Q: The target is an FDX-ACB domain-containing protein from Candidatus Nomurabacteria, possibly just one domain of it: MNSENKKFKMWSLFPFITRDVAVWVPEGVLSSEVLKIIKENAGNLVIRGPELFDEFKKDGQISYAFRLVFQSFERTLTDEEINVIMTKITNKIKDKNGWQVR

The starting binder is a nanobody of 126 residues: EVQLVESGGGLVQAGDSLRLSCTASGRTSRINIMAWFRQAPGKEREFVSVILTREGITDYADSVRGRFSISADSAKNTVYLQMNSLKPEDTAVYYCAVPDRGSSGSHEDESNYDHWGQGTQVTVSS

In silico complex, binder last:
């Protein structure tokens, strides 16, 4: 029994890193289709998202924009590590006919 | 310093499989990103695959996706490239590479990697 009792214990919460991805798609493509690809490729470092935060139509196409929040409970993540994940995501998006990373 | 040694290359026939290894030694505690590149005769060195060794997150060049598989054994400081359904166009010297510092570029760009192995030759005959 500590005489100092219930002191707040600092648990290690490493910084969050936020990244956005925006995609042009043909009319008729639902945001859920884009979200599915992002979610399948984002991996276990994502603690929030992908979340749709913007949607607009221009020149016969629709733009969807998603936000992801990354964090590790064990260490500070580097930009290079997150860039591997984001490049994987954008490459999968580019594989779709008529889809284009903005 | 970090030293990288590739092994497992050889001469095989089209359709065969081959497994390459890359073992890191030296100051390895900060290494999480490990990549394979290859260089065919007369061509630029090109990206093949990458792994985040702690997370197991991987990516592949389109030309090898579905045929090659990258994995890691952190206890041995080793990554593997399992190459299945090999084709003559897979003939190349295969290199492993790690970045050293704060690059903001694509993992597919060789200029973002600071430490390279000497390479291992893979030859696929028809």
């Amino acid at each position: 029994m500590n005489s100092e009792n219930k002191k707040f214990k600092m648990w290690s919460l490493f910084p969050f890193i936020t990244r956005d991805v925006a995609v042009w798609v043909p009319e008729g493509v639902l945001s859920s289709e884009v979200l599915k690809i992002i979610k399948e490729n984002a991996g276990n470092l994502v603690i929030r998202g992908p979340e749709l935060f913007d949607e607009f139509k221009k020149d016969g196409q629709i733009s969807y924009a998603f936000r992801l929040v990354f964090q590790s409970f064990e260490r500070t993540l580097t930009d290079e590590e997150i860039n591997v994940i984001m490049t994987k995501i954008t490459n999968k998006i580019k594989d779709k006919n008529g889809w284009q990373v903005r | 310093e970090v030293q990288l040694v590739e092994s497992g290359g050889g001469l095989v026939q089209a359709g065969d499989s081959l497994r390459l290894s890359c073992t890191a030694s030296g100051r390895t505690s900060r290494i999480n990103i490990m990549a394979w590149f290859r260089q065919a005769p007369g061509k630029e060195r090109e990206f093949v695959s990458v792994i985040l060794t702690r997370e197991g997150i991987t990516d592949y060049a389109d030309s090898v996706r579905g045929r090659f598989s990258i994995s890691a054994d952190s206890a041995k400081n080793t990554v593997y490239l399992q190459m299945n359904s090999l084709k003559p166009e897979d003939t190349a010297v295969y290199y492993c590479a790690v970045p050293d510092r704060g690059s903001s570029g694509s993992h597919e760009d060789e200029s973002n990697y600071d430490h390279w192995g000497q390479g291992t030759q893979v030859t696929v005959s028809s």

Where do the two meet?

A: Mainly on a helical stretch of the target from Glu80 to Asp95, with loop residues Leu45 and Arg75 alongside. The nanobody's CDR1 reaches target Glu80, Glu81 and Val84. CDR2 lies against Val84, Ile85 and Lys88 and extends to the loop residues, while CDR3 follows Glu80, Asn83, Thr87 and Asn91. Numbering runs sequentially along each chain, without an antibody scheme.

The structures and binding effects here, however plausible, are all computed and not measured. Each round is compared with the baseline, the best design up to that point.

Q: Is isoleucine in place of Ser103, in CDR3, likely to harm binding?

A: Yes, the predicted harm is large. Ser103 hydrogen-bonds to target Glu80 through its backbone, and with isoleucine the complex has no reliable pose. Isoleucine has the same backbone groups, so its branched side chain may disturb the loop shape that presents them.

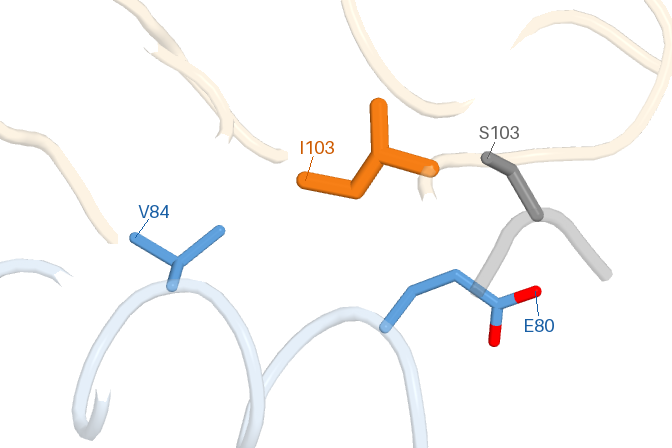
Isoleucine in place of Ser103 near target Glu80 and Val84, with the old side chain gray, the new one orange and target residues blue. These views use one predicted model apiece and draw its polar contacts as dashes; the description keeps to bonds found in a majority of the models.

Q: Imagine the baseline with histidine in place of Arg54 and threonine in place of Ile57, both in CDR2. How would its affinity compare?

A: Predicted affinity is roughly unchanged. Histidine still rests against target Arg75, without arginine's like-charge pairing. Threonine, however, only grazes target Ile85 and Lys88, where isoleucine sat firmly against Ile85. Less repulsion may offset less packing, or both effects may be small. Neither substitution is kept.

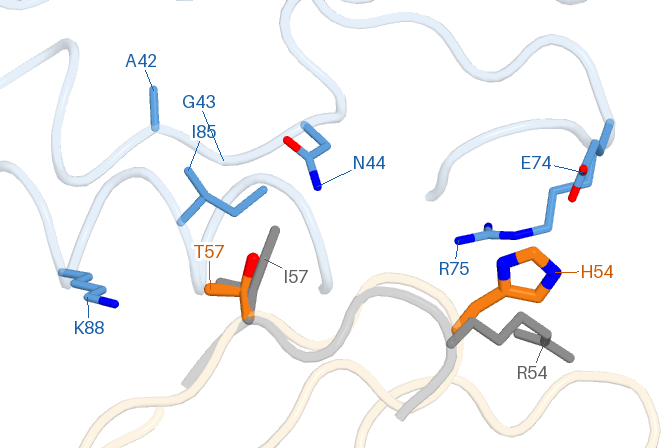
Histidine in place of Arg54 and threonine in place of Ile57, with target residues including Arg75, Ile85 and Lys88.

Q: Does methionine in place of Glu108, in CDR3, make the association less stable?

A: No, modelled stability is about the same. The glutamate's hydrogen bond to target Asn91 disappears, and methionine merely brushes target Thr87. That bond therefore seems dispensable, at least with another flexible, unbranched side chain of similar length. The baseline keeps Glu108.

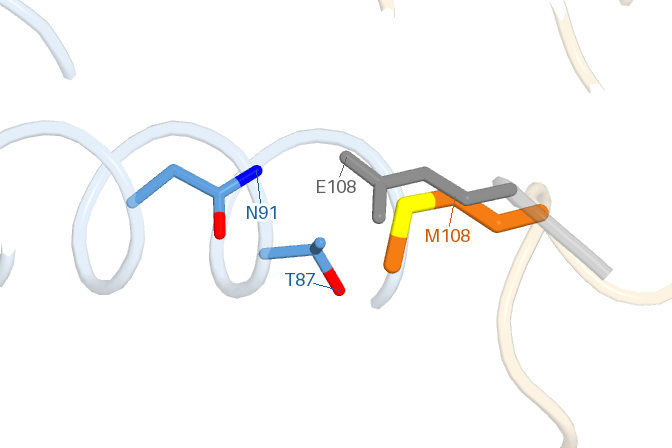
Methionine in place of Glu108, beside target Thr87 and Asn91.

Q: Would a variant with proline in place of Ile57 bind less well?

A: Yes, far less well by prediction. Isoleucine's contact with target Ile85 gives way to an uncertain pose. Threonine loosened that contact at no net cost in its paired round, so the likelier trouble is proline's backbone, which is constrained and lacks an amide hydrogen. That could distort CDR2.

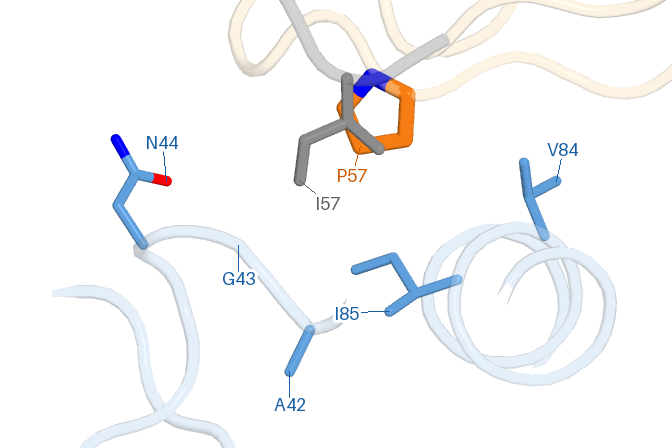
Proline in place of Ile57, with target Ala42, Gly43, Asn44, Val84 and Ile85.

Q: How would tyrosine in place of Glu108 change engagement with the target?

A: It is predicted to weaken it sharply, and no dependable binding mode emerges. Losing the bond to target Asn91 cannot be the whole explanation, since methionine loses it too. A broad, rigid ring may not fit where a flexible chain does.

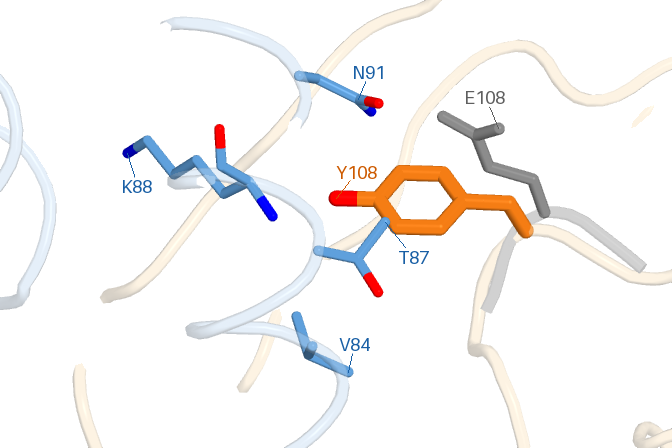
Tyrosine in place of Glu108, laid onto the earlier design's pose, with target Val84, Thr87, Lys88 and Asn91.

Q: Is tryptophan in place of Val50, in CDR2, likely to be harmful?

A: Yes, likely very harmful. Valine only just reaches target Val84, and the tryptophan variant cannot be placed with confidence. A light contact need not mean spare room: the double ring probably crowds the helix or the nanobody's own loops.

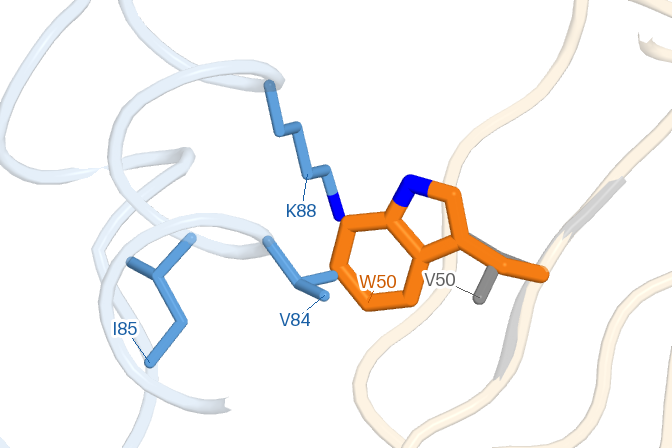
Tryptophan in place of Val50, laid onto the earlier design's pose, with target Val84, Ile85 and Lys88.

Q: Suppose the only difference is arginine in place of Glu108. How would affinity compare?

A: It is computed to be much lower. The arrangement that bonds glutamate to target Asn91 has no reliable counterpart. Arginine is longer than glutamate or methionine and brings positive charge toward a helix bearing Lys88 and Lys92, so size, charge or both could be responsible.

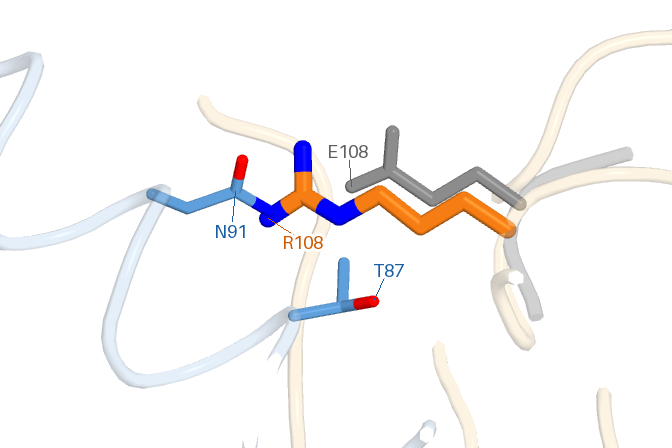
Arginine in place of Glu108, laid onto the earlier design's pose, with target Thr87 and Asn91.

Q: Does leucine in place of Ser106, in CDR3, destabilize the association?

A: Yes, severely in the prediction. Serine makes only a glancing contact with target Thr87, and with leucine the pose becomes doubtful. So slight a contact explains little, though this part of the loop may need a small or polar residue to hold its shape.

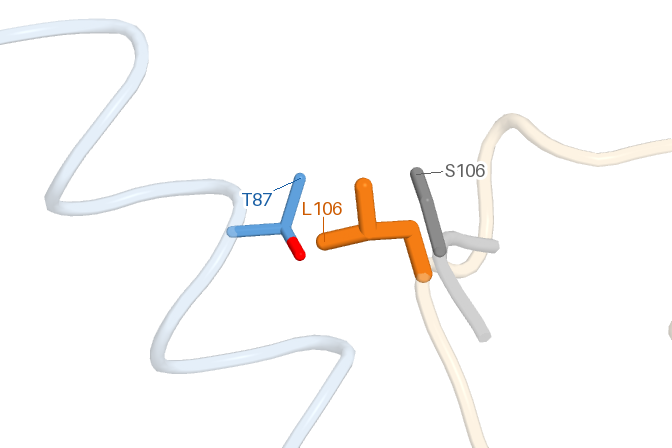
Leucine in place of Ser106, laid onto the earlier design's pose, with target Thr87.

Q: Would asparagine in place of Glu108 bind less well than the baseline?

A: Yes, it is expected to be plainly worse, though less so than tyrosine or arginine. Asparagine could in principle hydrogen-bond to target Asn91 as glutamate does, but it yields no trustworthy pose. Bulk cannot explain this one. Perhaps the position prefers the reach and flexibility that glutamate and methionine share.

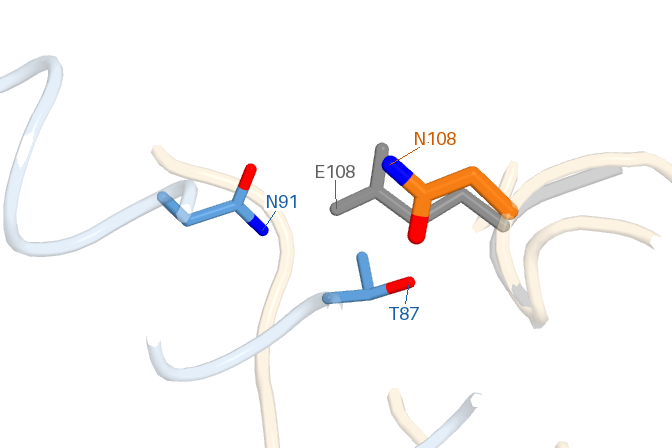
Asparagine in place of Glu108, beside target Thr87 and Asn91.

Q: What would leucine in place of Asp59, in CDR2, do to engagement?

A: It is predicted to strengthen it clearly, and Leu59 joins the baseline. Aspartate lay against target Lys88 alone, whereas leucine contacts Val84, Thr87 and Lys88. Their methyl and methylene groups form a patch that plausibly suits a hydrocarbon better than a carboxylate.

Elsewhere, the binder's Ile57 reaches target Lys88. Its framework Arg65 forms a salt bridge with target Asp95, and its Asp62 no longer sits close to that like charge. The gain comes even though binder Gly102 and Ser103 lose their backbone bonds to target Glu80.

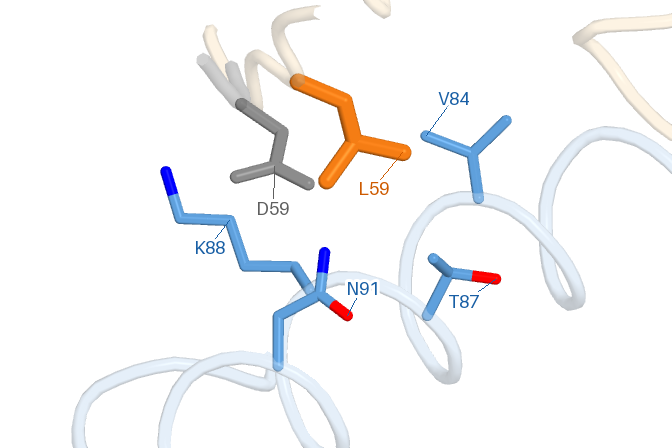
Leucine in place of Asp59, with target Val84, Thr87, Lys88 and Asn91.

Q: Are phenylalanine in place of Leu59 and alanine in place of Gly105, in CDR3, likely to be harmful together?

A: Yes, the computed loss is large, and both are dropped. Leucine fits against target Val84, Thr87 and Lys88, and glycine skims Glu80 and Asn83, but the variant has no settled pose. The ring might be too big, or the loop might need glycine's freedom. The pair does not reveal which.

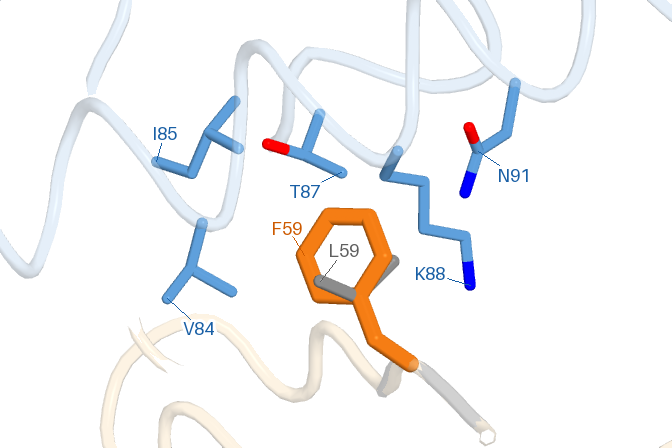
Phenylalanine in place of Leu59, laid onto the earlier design's pose, with target Val84, Ile85, Thr87, Lys88 and Asn91.

Q: Imagine asparagine in place of Pro99, near the start of CDR3. How would affinity compare?

A: Predicted affinity is far lower. Proline rests against target Glu80, while asparagine leaves the binding geometry unresolved. The proline ring may both supply a contact surface and set the course of the loop that follows.

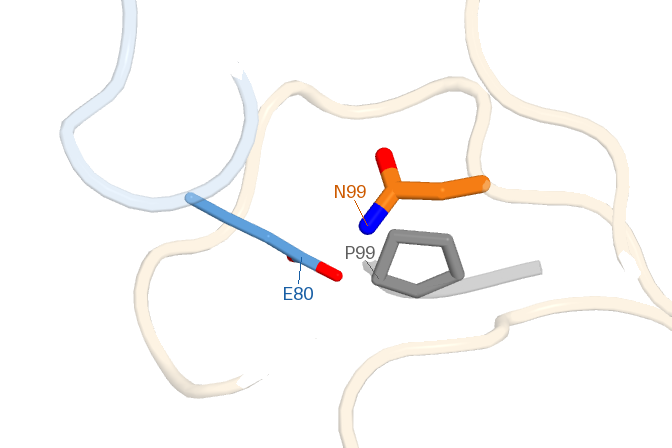
Asparagine in place of Pro99, beside target Glu80.

Q: Does proline in place of His107, in CDR3, make the association less stable?

A: No, the modelled association becomes much more stable, and Pro107 enters the baseline. Histidine contacted target Val84 and Thr87, and proline keeps both and adds Asn83. The binder's Ser104 also shows a backbone bond to Asn83, as it did in the starting design. A compact ring that stiffens the loop against the helix is a reasonable explanation.

There are apparent costs. Binder Ile57 loses its contact with target Lys88, and binder Leu59 its contact with Val84. Like charges also approach: binder Asp62 with target Asp95, and binder Arg65 with target Lys92.

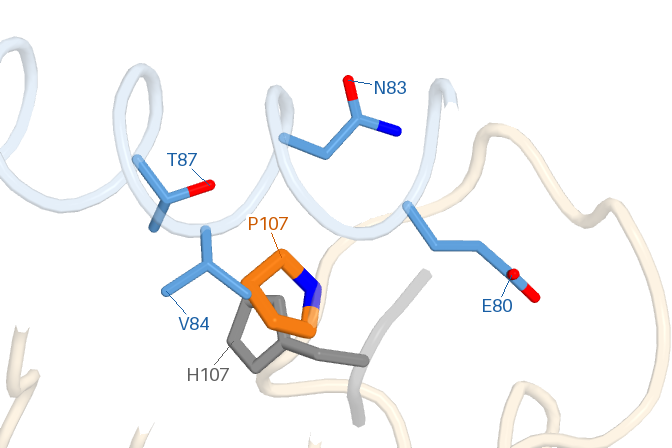
Proline in place of His107, with target Glu80, Asn83, Val84 and Thr87.

Q: Would histidine in place of Ile57, together with serine in place of Pro107, bind less well?

A: Yes, plainly less well by prediction, so neither is kept. Histidine retains the contact with target Ile85 and both touches and hydrogen-bonds to Lys88, but binder Thr58 loses its backbone bond to that lysine. Serine only brushes target Glu80 and Val84, giving up proline's fit against Asn83, Val84 and Thr87.

Binder Leu59 regains target Val84 and both of those like-charge pairings vanish, yet that is not enough. Losing proline is a plausible cause, although histidine's share cannot be separated out.

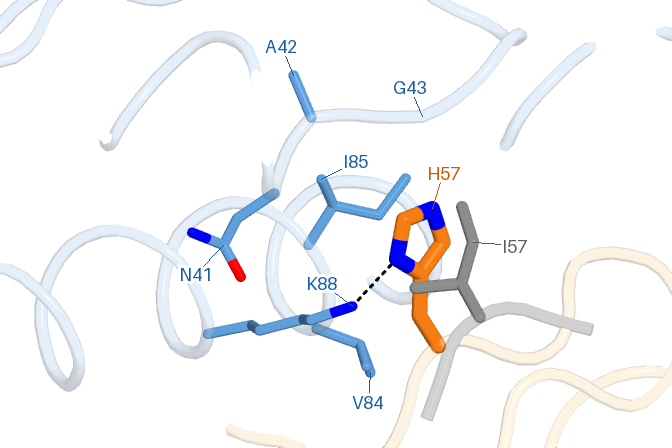
Histidine in place of Ile57, with target residues including Val84, Ile85 and Lys88.

Q: How would glycine in place of Ser104 and methionine in place of Asn112, both in CDR3, change engagement?

A: Together they are predicted to strengthen it clearly, and both are carried forward. The backbone bond at position 104 moves from target Asn83 to Glu80. Methionine also settles against Glu80, where asparagine had no steady target contact. Glycine may let the loop turn closer while methionine covers the glutamate's hydrocarbon stem, but neither can be credited alone.

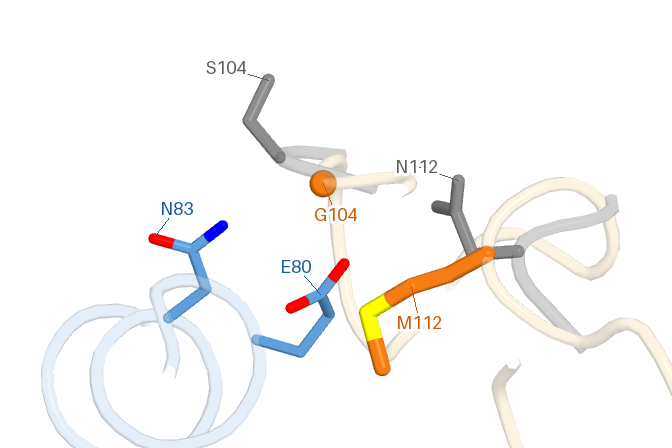
Glycine in place of Ser104 and methionine in place of Asn112, with target Glu80 and Asn83.

Q: Are phenylalanine in place of Gly104 and lysine in place of Glu108 likely to be harmful?

A: Yes, very harmful in the prediction, and the baseline stands. Glycine bonds to target Glu80 through its backbone, and glutamate lies against Thr87 while bonding to Asn91. The variant gives no convincing pose. Phenylalanine may obstruct the turn and lysine may share arginine's difficulty, so either or both could be to blame.

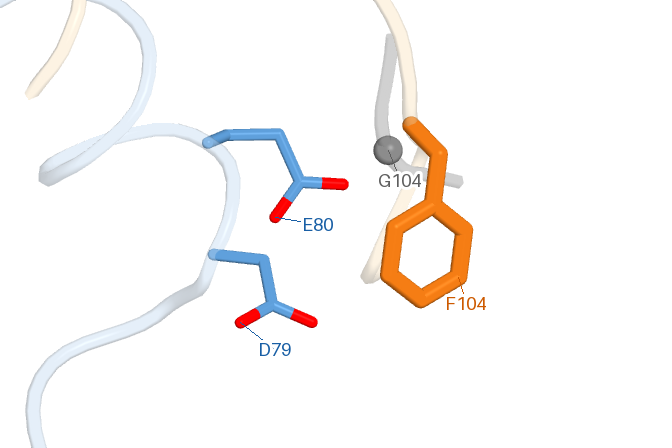
Phenylalanine in place of Gly104, laid onto the earlier design's pose, with target Asp79 and Glu80.

Q: Which design comes out best overall?

A: The one carrying Leu59, Gly104, Pro107 and Met112. It is predicted to bind far better than the starting nanobody, with a confidently modelled interface. Its sequence is: EVQLVESGGGLVQAGDSLRLSCTASGRTSRINIMAWFRQAPGKEREFVSVILTREGITLYADSVRGRFSISADSAKNTVYLQMNSLKPEDTAVYYCAVPDRGSGGSPEDESMYDHWGQGTQVTVSS

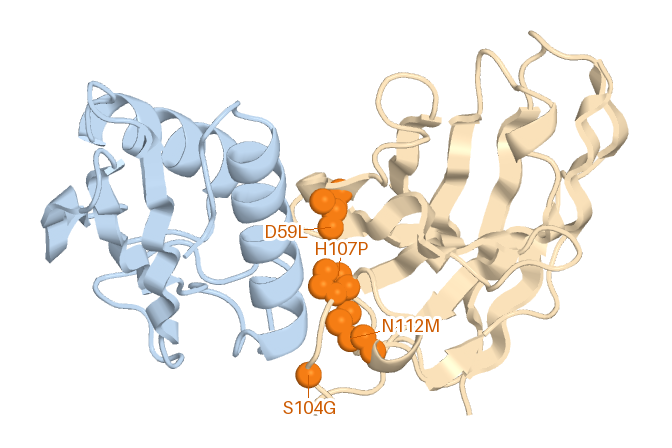
The whole final complex, with the target pale blue, the binder pale orange and side chains that differ from the start as orange spheres.

Q: What does this target want from a binder?

A: The predictions favor compact nonpolar side chains along its helix. On the binder, that means Pro107 against target Asn83, Val84 and Thr87, and Leu59 against Thr87 and Lys88. Binder Ile33, Val50, Leu52 and Ile57 complete the cover over target Glu80, Glu81, Val84 and Ile85.

They also favor small residues at binder positions 103 to 106. The backbones of Ser103 and Gly104 bond to target Glu80, and that of Gly105 to Asn83. Pro99 appears important, and Met112, beside Glu80, is favored as a pair with Gly104. Position 108 takes glutamate or, in the starting background, methionine.

Polar contacts ring this core: binder Asn32 with target Glu81, Glu55 with Arg75, the Thr58 backbone with Lys88, and Arg65 with Asp95. A few like-charge pairings seem tolerable.

The predictions argue against tryptophan at 50, proline at 57, bulky hydrophobic residues at 103 or 106, and tyrosine, arginine or asparagine at 108. Phenylalanine at 59 or 104 is suspect too, though each appears only alongside another substitution.